# Design review of a minibinder against very short patch repair endonuclease

The target was the very short patch repair endonuclease from Burkholderiales, possibly a single domain of it.

Target sequence: MMASIRGKNTWPERALRSALFASGFRYRLHVRGLPGSPDLVFAKYKAALFVHGCFWHRHEGCRYTTVPKANGDFWMKKFADNVARDEKHVGLLRDRGWRVAIVWECALKRSVEDVTKSVGAWLQGSEPELTVE

Starting binder: QSERRLSRAARRYMRIFEGYAAWKGISPDNPRFQRIRRALRDFLANHREGPKEALLDAMKALNRIQ

Predicted structure:
């Protein structure tokens, strides 16, 4: 019930967590001391990961990023606020030396395995950013 | 002068703008829409400050289309 509100703790996010844990990665959940409260924090790699719901975070080019039927003025301003907030939090994390991954929920819905492989490879590499979409 | 590609964040702002125009019933072929769209895209490609404000201003400009 609470898991579906605002895209937090959804089944795709839980599946990703389980797959990463099974692959030997360890993380902390919802660390409050970091900008944007990343969904997963990998201290060993100084890496933060966000799982973004496509509708809420306006995933470009995605079938799930639909236009609301009503109250378009309200929703578009709300979406603008969300994108700006996402950008600010990522910037603050990077200024603090954190590596940042964005995982779009549609990618998880297609294949948790492929996303897990991409995230795992990124964690063990040195690239500062990852987007899985 | 103009950048070839927008950042991921900039593309999300463009998606919002295009969605707003669609919600307002404005044809993508409308020349005033295209002029506003191009101006917003150029701003986002060349500036790092004020992208949300630029989007909101572009949405206000769309509201002036009949």
């Amino acid at each position: 019930m609470m898991a579906s509100i605002r895209g937090k703790n959804t089944w795709p996010e839980r599946a990703l967590r389980s797959a990463l844990f099974a692959s030997g990665f360890r993380y902390r959940l919802h660390v409050r001391g970091l900008p944007g409260s990343p969904d997963l924090v990998f201290a060993k790699y100084k890496a933060a990961l966000f799982v973004h719901g496509c509708f809420w975070h306006r995933h470009e080019g995605c079938r799930y990023t639909t236009v609301p039927k009503a109250n378009g003025d309200f929703w578009m301003k709300k979406f603008a606020d969300n994108v700006a907030r996402d950008e600010k939090h990522v910037g603050l994390l990077r200024d603090r030396g954190w590596r940042v991954a964005i995982v779009w929920e549609c990618a998880l819905k297609r294949s948790v395995e492929d996303v897990t492989k991409s995230v795992g490879a990124w964690l063990q590499g040195s690239e500062p950013e990852l987007t899985v979409e | 002068q103009s950048e070839r590609r927008l950042s991921r964040a900039a593309r999300r702002y463009m998606r919002i703008f295009e969605g707003y125009a669609a919600w307002k019933g404005i044809s993508p072929d409308n020349p005033r829409f295209q002029r506003i769209r191009r101006a917003l895209r150029d701003f986002l490609a060349n500036h790092r400050e004020g992208p949300k404000e630029a989007l909101l201003d572009a949405m206000k400009a769309l509201n002036r289309i009949q």

All structures and effects on binding described here were computed predictions, and none was measured.

## R12I, Y13L and W23E

The first design changed three residues in the binder's first helix. Arg12 had formed a salt bridge with target Asp86, hydrogen-bonded to the backbone of target His57, and rested against target His57, Val83 and Trp104. Binder Tyr13 had touched target Val83 and bonded to the Ala84 backbone. Binder Trp23 had covered target Val67, Asn71, Gly72 and Asp73 and bonded to the Lys69 backbone.

Together, R12I, Y13L and W23E greatly weakened predicted binding, leaving the starting binder as the incumbent. The variant could not be placed reliably on the target. Losing so much packing and hydrogen bonding probably hurt, but no single substitution could be blamed.

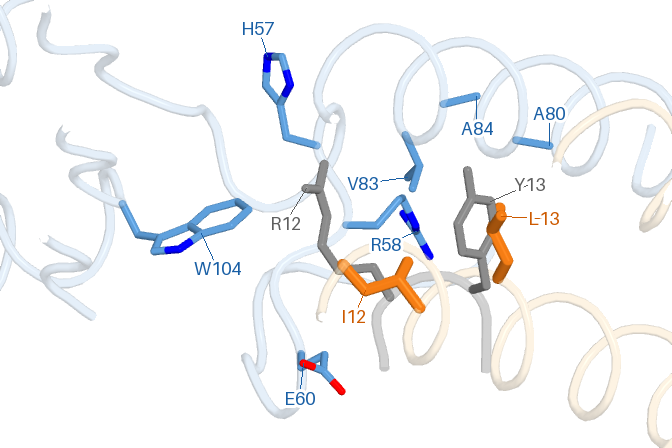
R12I and Y13L, with old side chains in gray, new ones in orange, and target residues including His57, Val83 and Trp104 in blue. Dashes in these pictures mark polar contacts in a single prediction; the text counts only contacts that most of the models share.

## E3R, E49G and K52I

Binder Glu3 and Glu49 sat in loops without lasting target contacts. Lys52, in the binder's third helix, lay against target Ala80 and Ala84 and formed a salt bridge with Asp81.

In the E3R, E49G and K52I variant, the predicted hold on the target was weaker, and no dependable binding geometry emerged. Isoleucine could not have kept the charge pairing with target Asp81, though the loop substitutions may also have contributed.

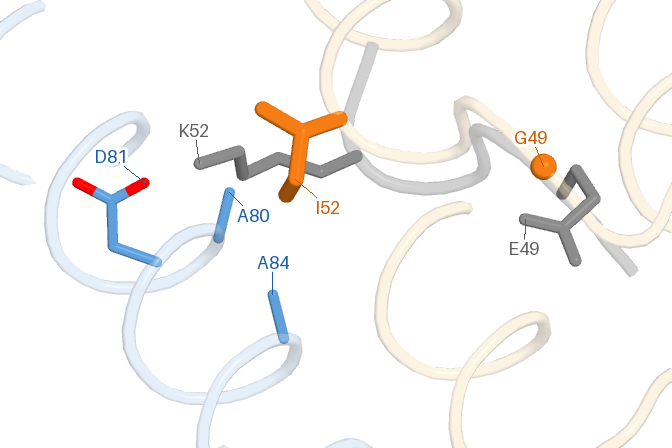
K52I and E49G, shown with target Ala80, Asp81 and Ala84.

## Y20H

Tyr20, in the binder's first helix, hydrogen-bonded to target Asp73 and leaned on both that residue and Met76.

The binder with Y20H was predicted to be a much weaker hit than the incumbent, and its position on the target was uncertain. The shorter, more polar histidine probably could not reach the aspartate while also covering the methionine.

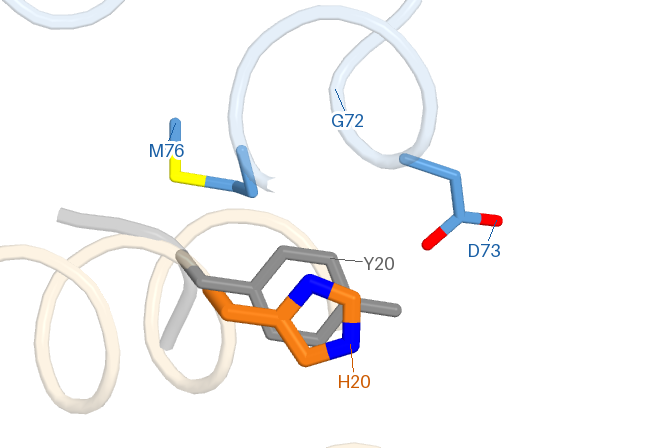
Y20H beside target Gly72, Asp73 and Met76.

## R12K, I16W and L55M

Binder Arg12 had linked target His57 and Asp86. One turn along, binder Ile16 nestled against target Arg58, Met76 and Phe79, while Leu55 in the binder's third helix touched target Ala80.

R12K, I16W and L55M yielded a binder expected to grip far less firmly than the incumbent. Its contacts could not be assigned with confidence. Tryptophan may have crowded the isoleucine's site, and lysine offered fewer hydrogen bond donors than arginine, but these effects were not separated.

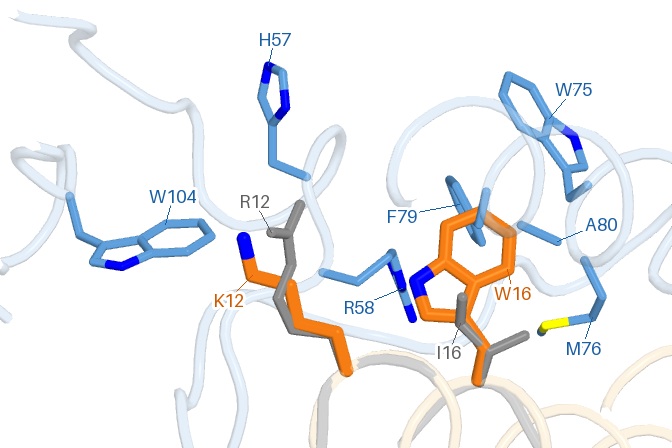
I16W and R12K overlaid on the earlier design's pose, near target His57, Arg58, Met76 and Phe79.

## W23N

Binder Trp23 lay where a target loop ran into a helix, spanning Val67, Asn71, Gly72 and Asp73 and hydrogen-bonding to the Lys69 backbone.

With W23N, the design was computed to bind much more weakly than the incumbent, and it settled into no clear pose. Asparagine could still donate a hydrogen bond, but presumably lacked the reach and broad surface of the indole ring.

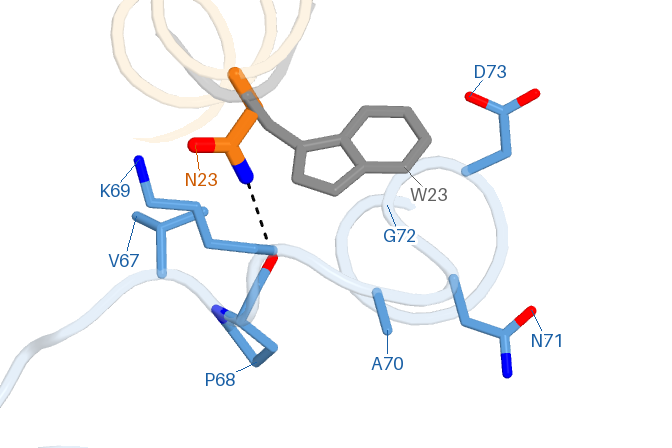
W23N alongside the target stretch from Val67 to Asp73.

## R12S

This design changed only binder Arg12, which had paired with target Asp86, bonded to the His57 backbone and lain against Val83 and Trp104.

R12S weakened predicted binding, and the modelled complex was too uncertain to show new contacts. Serine was probably too short to replace either arginine's polar tip or the packing along its stem.

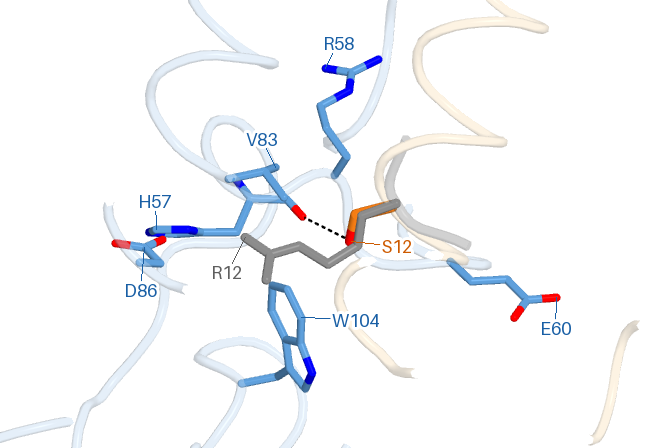
R12S among target residues including His57, Val83, Asp86 and Trp104.

## A9Q, Y20W and L55R

In the binder's first helix, Ala9 touched target Glu87, and Tyr20 engaged target Asp73 and Met76. Binder Leu55 rested on target Ala80.

With A9Q, Y20W and L55R, the modelled hold on the target was far weaker, and no trustworthy placement was found. Each new side chain was larger than the old one, so crowding was plausible, as was a cost from losing the tyrosine hydroxyl. Their separate shares remained unknown.

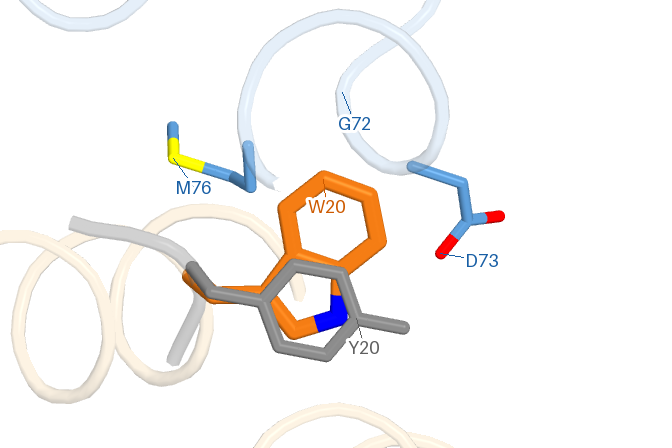
Y20W superimposed on the earlier design's pose, with target Gly72, Asp73 and Met76.

## Y13H

Binder Tyr13 lay along a target helix, touching Val83 and hydrogen-bonding to the backbone of Ala84.

The Y13H binder came out as a weaker predicted hit than the incumbent, with a poorly defined interface. Histidine kept a ring, but probably one too small to supply both the nonpolar contact and the backbone bond.

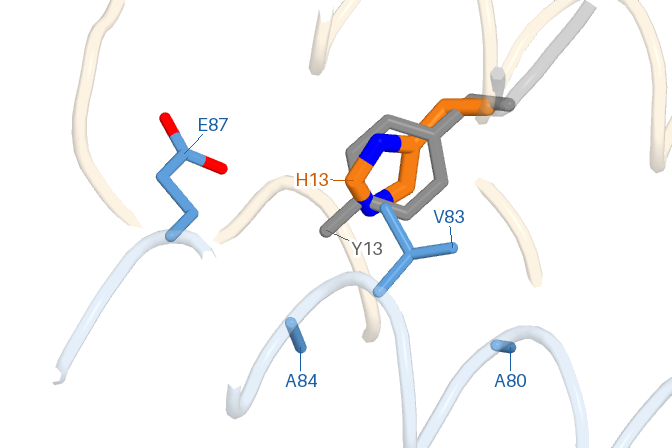
Y13H next to target Ala80, Val83, Ala84 and Glu87.

## W23E

Previously part of a triple substitution, W23E now stood alone. It removed the binder ring that had spread from target Val67 to Asp73 and bonded to the Lys69 backbone.

W23E yielded a binder predicted to grip much less firmly than the incumbent, with no reliable docking arrangement. As with asparagine, loss of the large ring was the likely cause, and a negative charge near target Asp73 may have added to it.

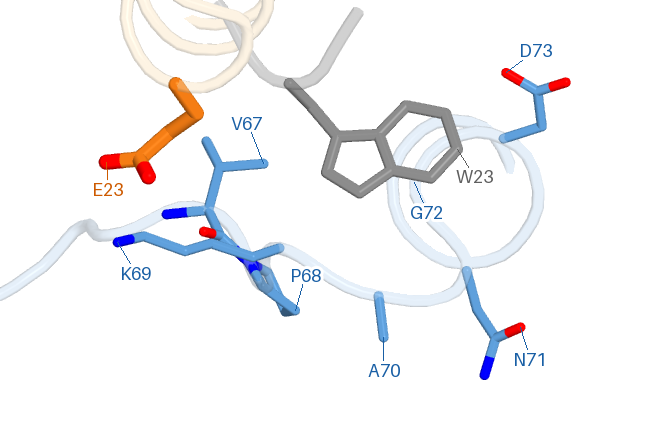
W23E with target residues Val67 through Asp73.

## G19A

Gly19, within the binder's first helix, only grazed target Val67 and Met76.

The G19A design was computed to bind far more strongly than the starting binder and became the incumbent. The new methyl group settled against target Met76. Binder Arg12 gained contact with target Arg58 but lost its salt bridge to Asp86. Binder Arg15 exchanged hydrogen bonds to the backbones of target Cys62 and Thr65 for packing and a salt bridge with Glu60. Alanine probably helped by filling a small nonpolar gap, and by steadying the helix that carried most of the interface, since it favors helical structure much more than glycine does.

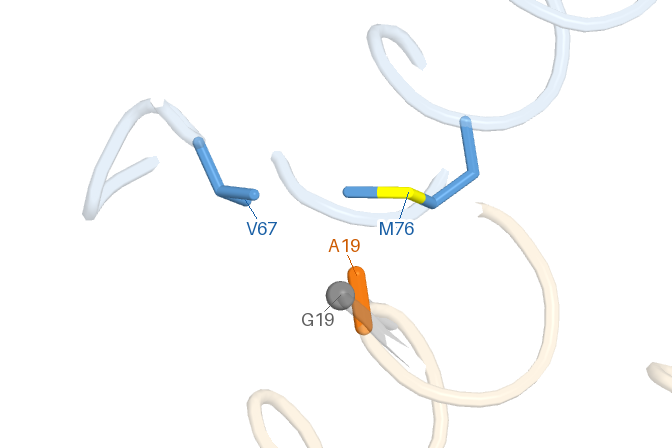
G19A near target Val67 and Met76.

## W23N with Ala19 in place

W23N was next made in the incumbent carrying G19A. There, binder Trp23 bonded to the backbone of target Lys69 and rested on Asn71 and Gly72.

The substitution sharply weakened predicted binding and was not kept. Binder Asn23 hydrogen-bonded to the backbone of target Pro68, and binder Ala19 picked up target Val67, but the ring's packing was gone. This suggested that a backbone hydrogen bond alone could not stand in for tryptophan.

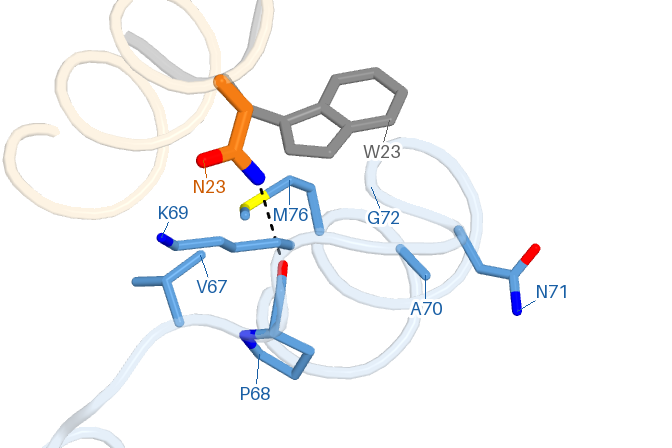
W23N with target Val67 through Gly72, and Met76.

## R8S

Arg8, early in the binder's first helix, touched target Thr131 and formed a salt bridge with Glu133.

In the R8S variant, the predicted hold on the target was stronger, so R8S joined G19A in the incumbent. Ser8 made no persistent target contact, but binder Tyr13 now met target Ala80, and binder Ile16 regained a contact with target Arg58 seen in the starting design. Releasing a peripheral salt bridge may have let the middle of the helix seat better. Exposed charge pairs often contribute little, because water competes for both partners.

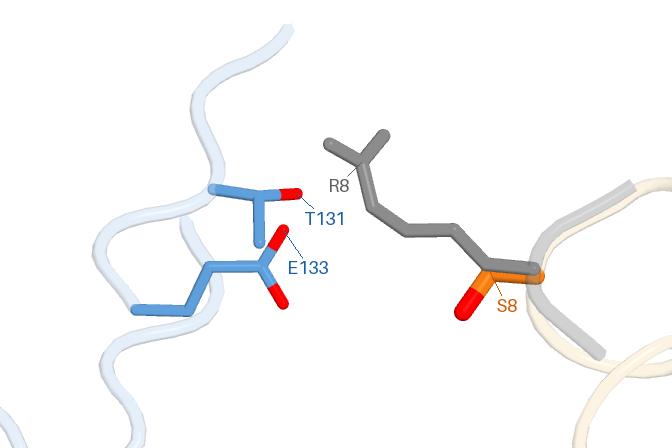
R8S shown with target Thr131 and Glu133.

## N30H, L44S and K52H

Neither Asn30, in a binder loop, nor Leu44, in its second helix, was in steady contact with the target. Binder Lys52 lay over target Ala80, Asp81 and Ala84, pairing its charge with the aspartate.

The binder with N30H, L44S and K52H was a stronger predicted hit than the incumbent, and all three substitutions were carried forward. His52 kept the same packing partners and replaced the salt bridge with a hydrogen bond to target Asp81, while binder Leu55 again touched target Ala80. Binder His30 and Ser44 formed no lasting target contacts. Its location made K52H a plausible contributor, but it was never tested alone, and the other two could have acted through the binder's fold.

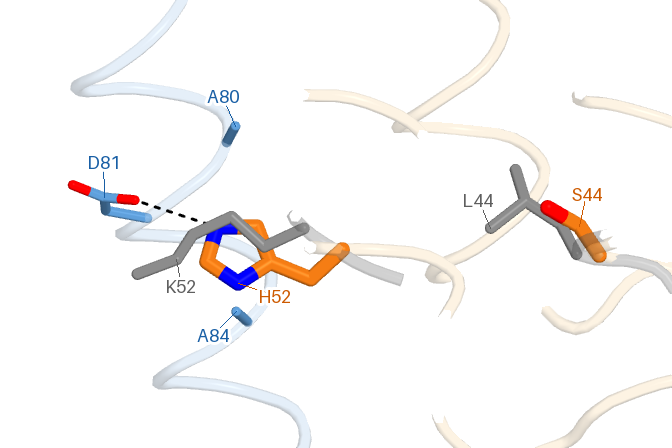
K52H and L44S, shown with target Ala80, Asp81 and Ala84.

## I16Q

Binder Ile16 sat in the middle of the first helix's binding face, against target Arg58, Met76 and Phe79.

I16Q gave a binder expected to grip far less firmly than the incumbent, and its placement was unresolved. A polar amide was probably a poor match for the methionine and phenylalanine. The earlier design containing I16W hinted that size mattered too, although it carried other changes.

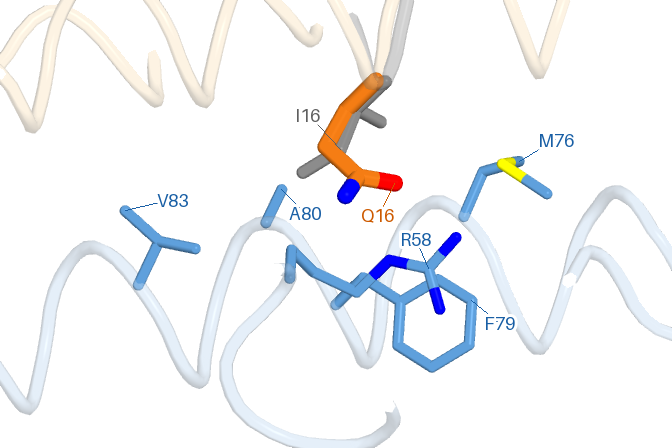
I16Q laid over the earlier design's pose, with target residues including Arg58, Met76 and Phe79.

## R11Y

Arg11, in the binder's first helix, lay against Glu60 in a target loop and formed a salt bridge with it.

With R11Y, the design was computed to bind much more weakly than the incumbent. Tyr11 still touched target Glu60, so the lost charge pairing was the likely cause. Unlike the salt bridge removed by R8S, this one appeared to matter.

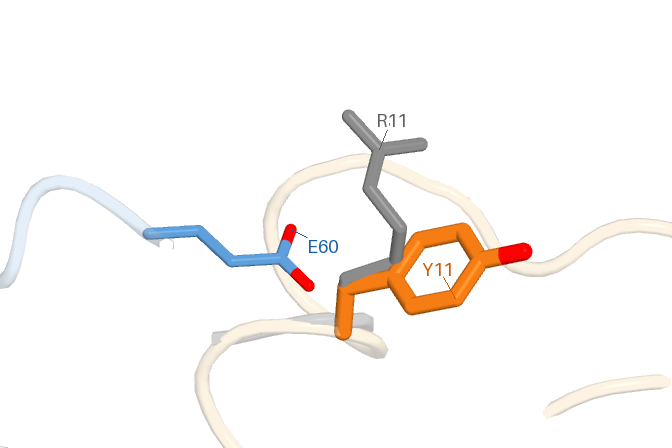
R11Y beside target Glu60.

## E3D

Glu3, in the loop at the binder's N-terminus, had no consistent contact with the target.

E3D left predicted binding essentially unchanged, and the incumbent was retained. Asp3 did not engage the target either. Shortening a side chain outside the interface while keeping its charge presumably altered little.

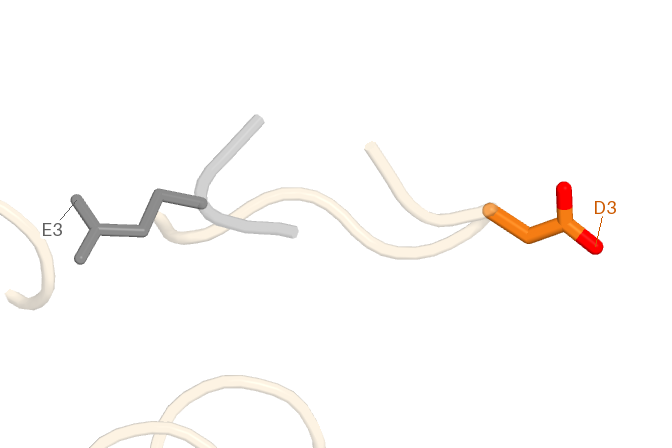
E3D with the old binder laid onto the new pose and no target residue near enough to draw.

## The final design and what the predictions favored

The best design carried R8S, G19A, N30H, L44S and K52H. It was predicted to bind far more strongly than the starting binder, and its interface was modelled with confidence.

Final binder: QSERRLSSAARRYMRIFEAYAAWKGISPDHPRFQRIRRALRDFSANHREGPHEALLDAMKALNRIQ

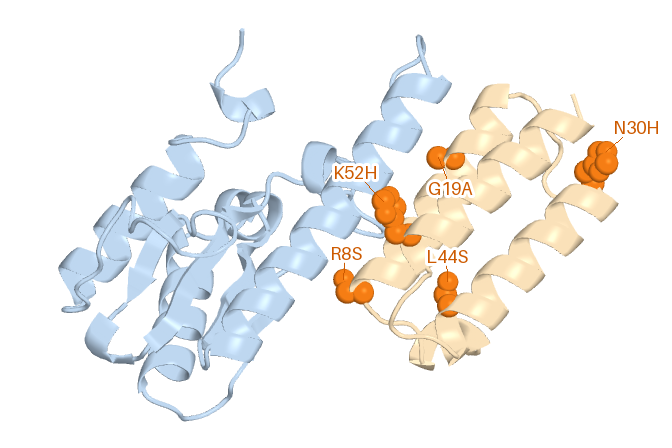
The whole final complex, with the target in pale blue, the binder in pale orange, and side chains that differ from the start as orange spheres.

The predictions favored an interface carried by the binder's first helix, with binder Ile16, Ala19 and Tyr20, joined by Met59 from the third helix, gathered around target Met76. They preferred a medium-sized nonpolar side chain at position 16, alanine over glycine at 19, tyrosines able to both pack and hydrogen-bond at 13 and 20, and tryptophan's broad ring at 23.

Around that core, they favored arginines facing the target's acidic residues. Binder Arg11 and Arg15 paired with target Glu60, and binder Arg12 again paired with target Asp86 in the final model. Serine was preferred to arginine at binder position 8. At 52, a side chain able to bond with target Asp81 appeared suitable, though that evidence came only from combined substitutions. Binder Arg48 remained close to target Arg94, a possible repulsion that went untested.

The predictions argued against replacing the binder's aromatic residues at 13, 20 or 23 with smaller polar ones, putting a polar side chain at 16, or giving up the arginine at 11 or 12.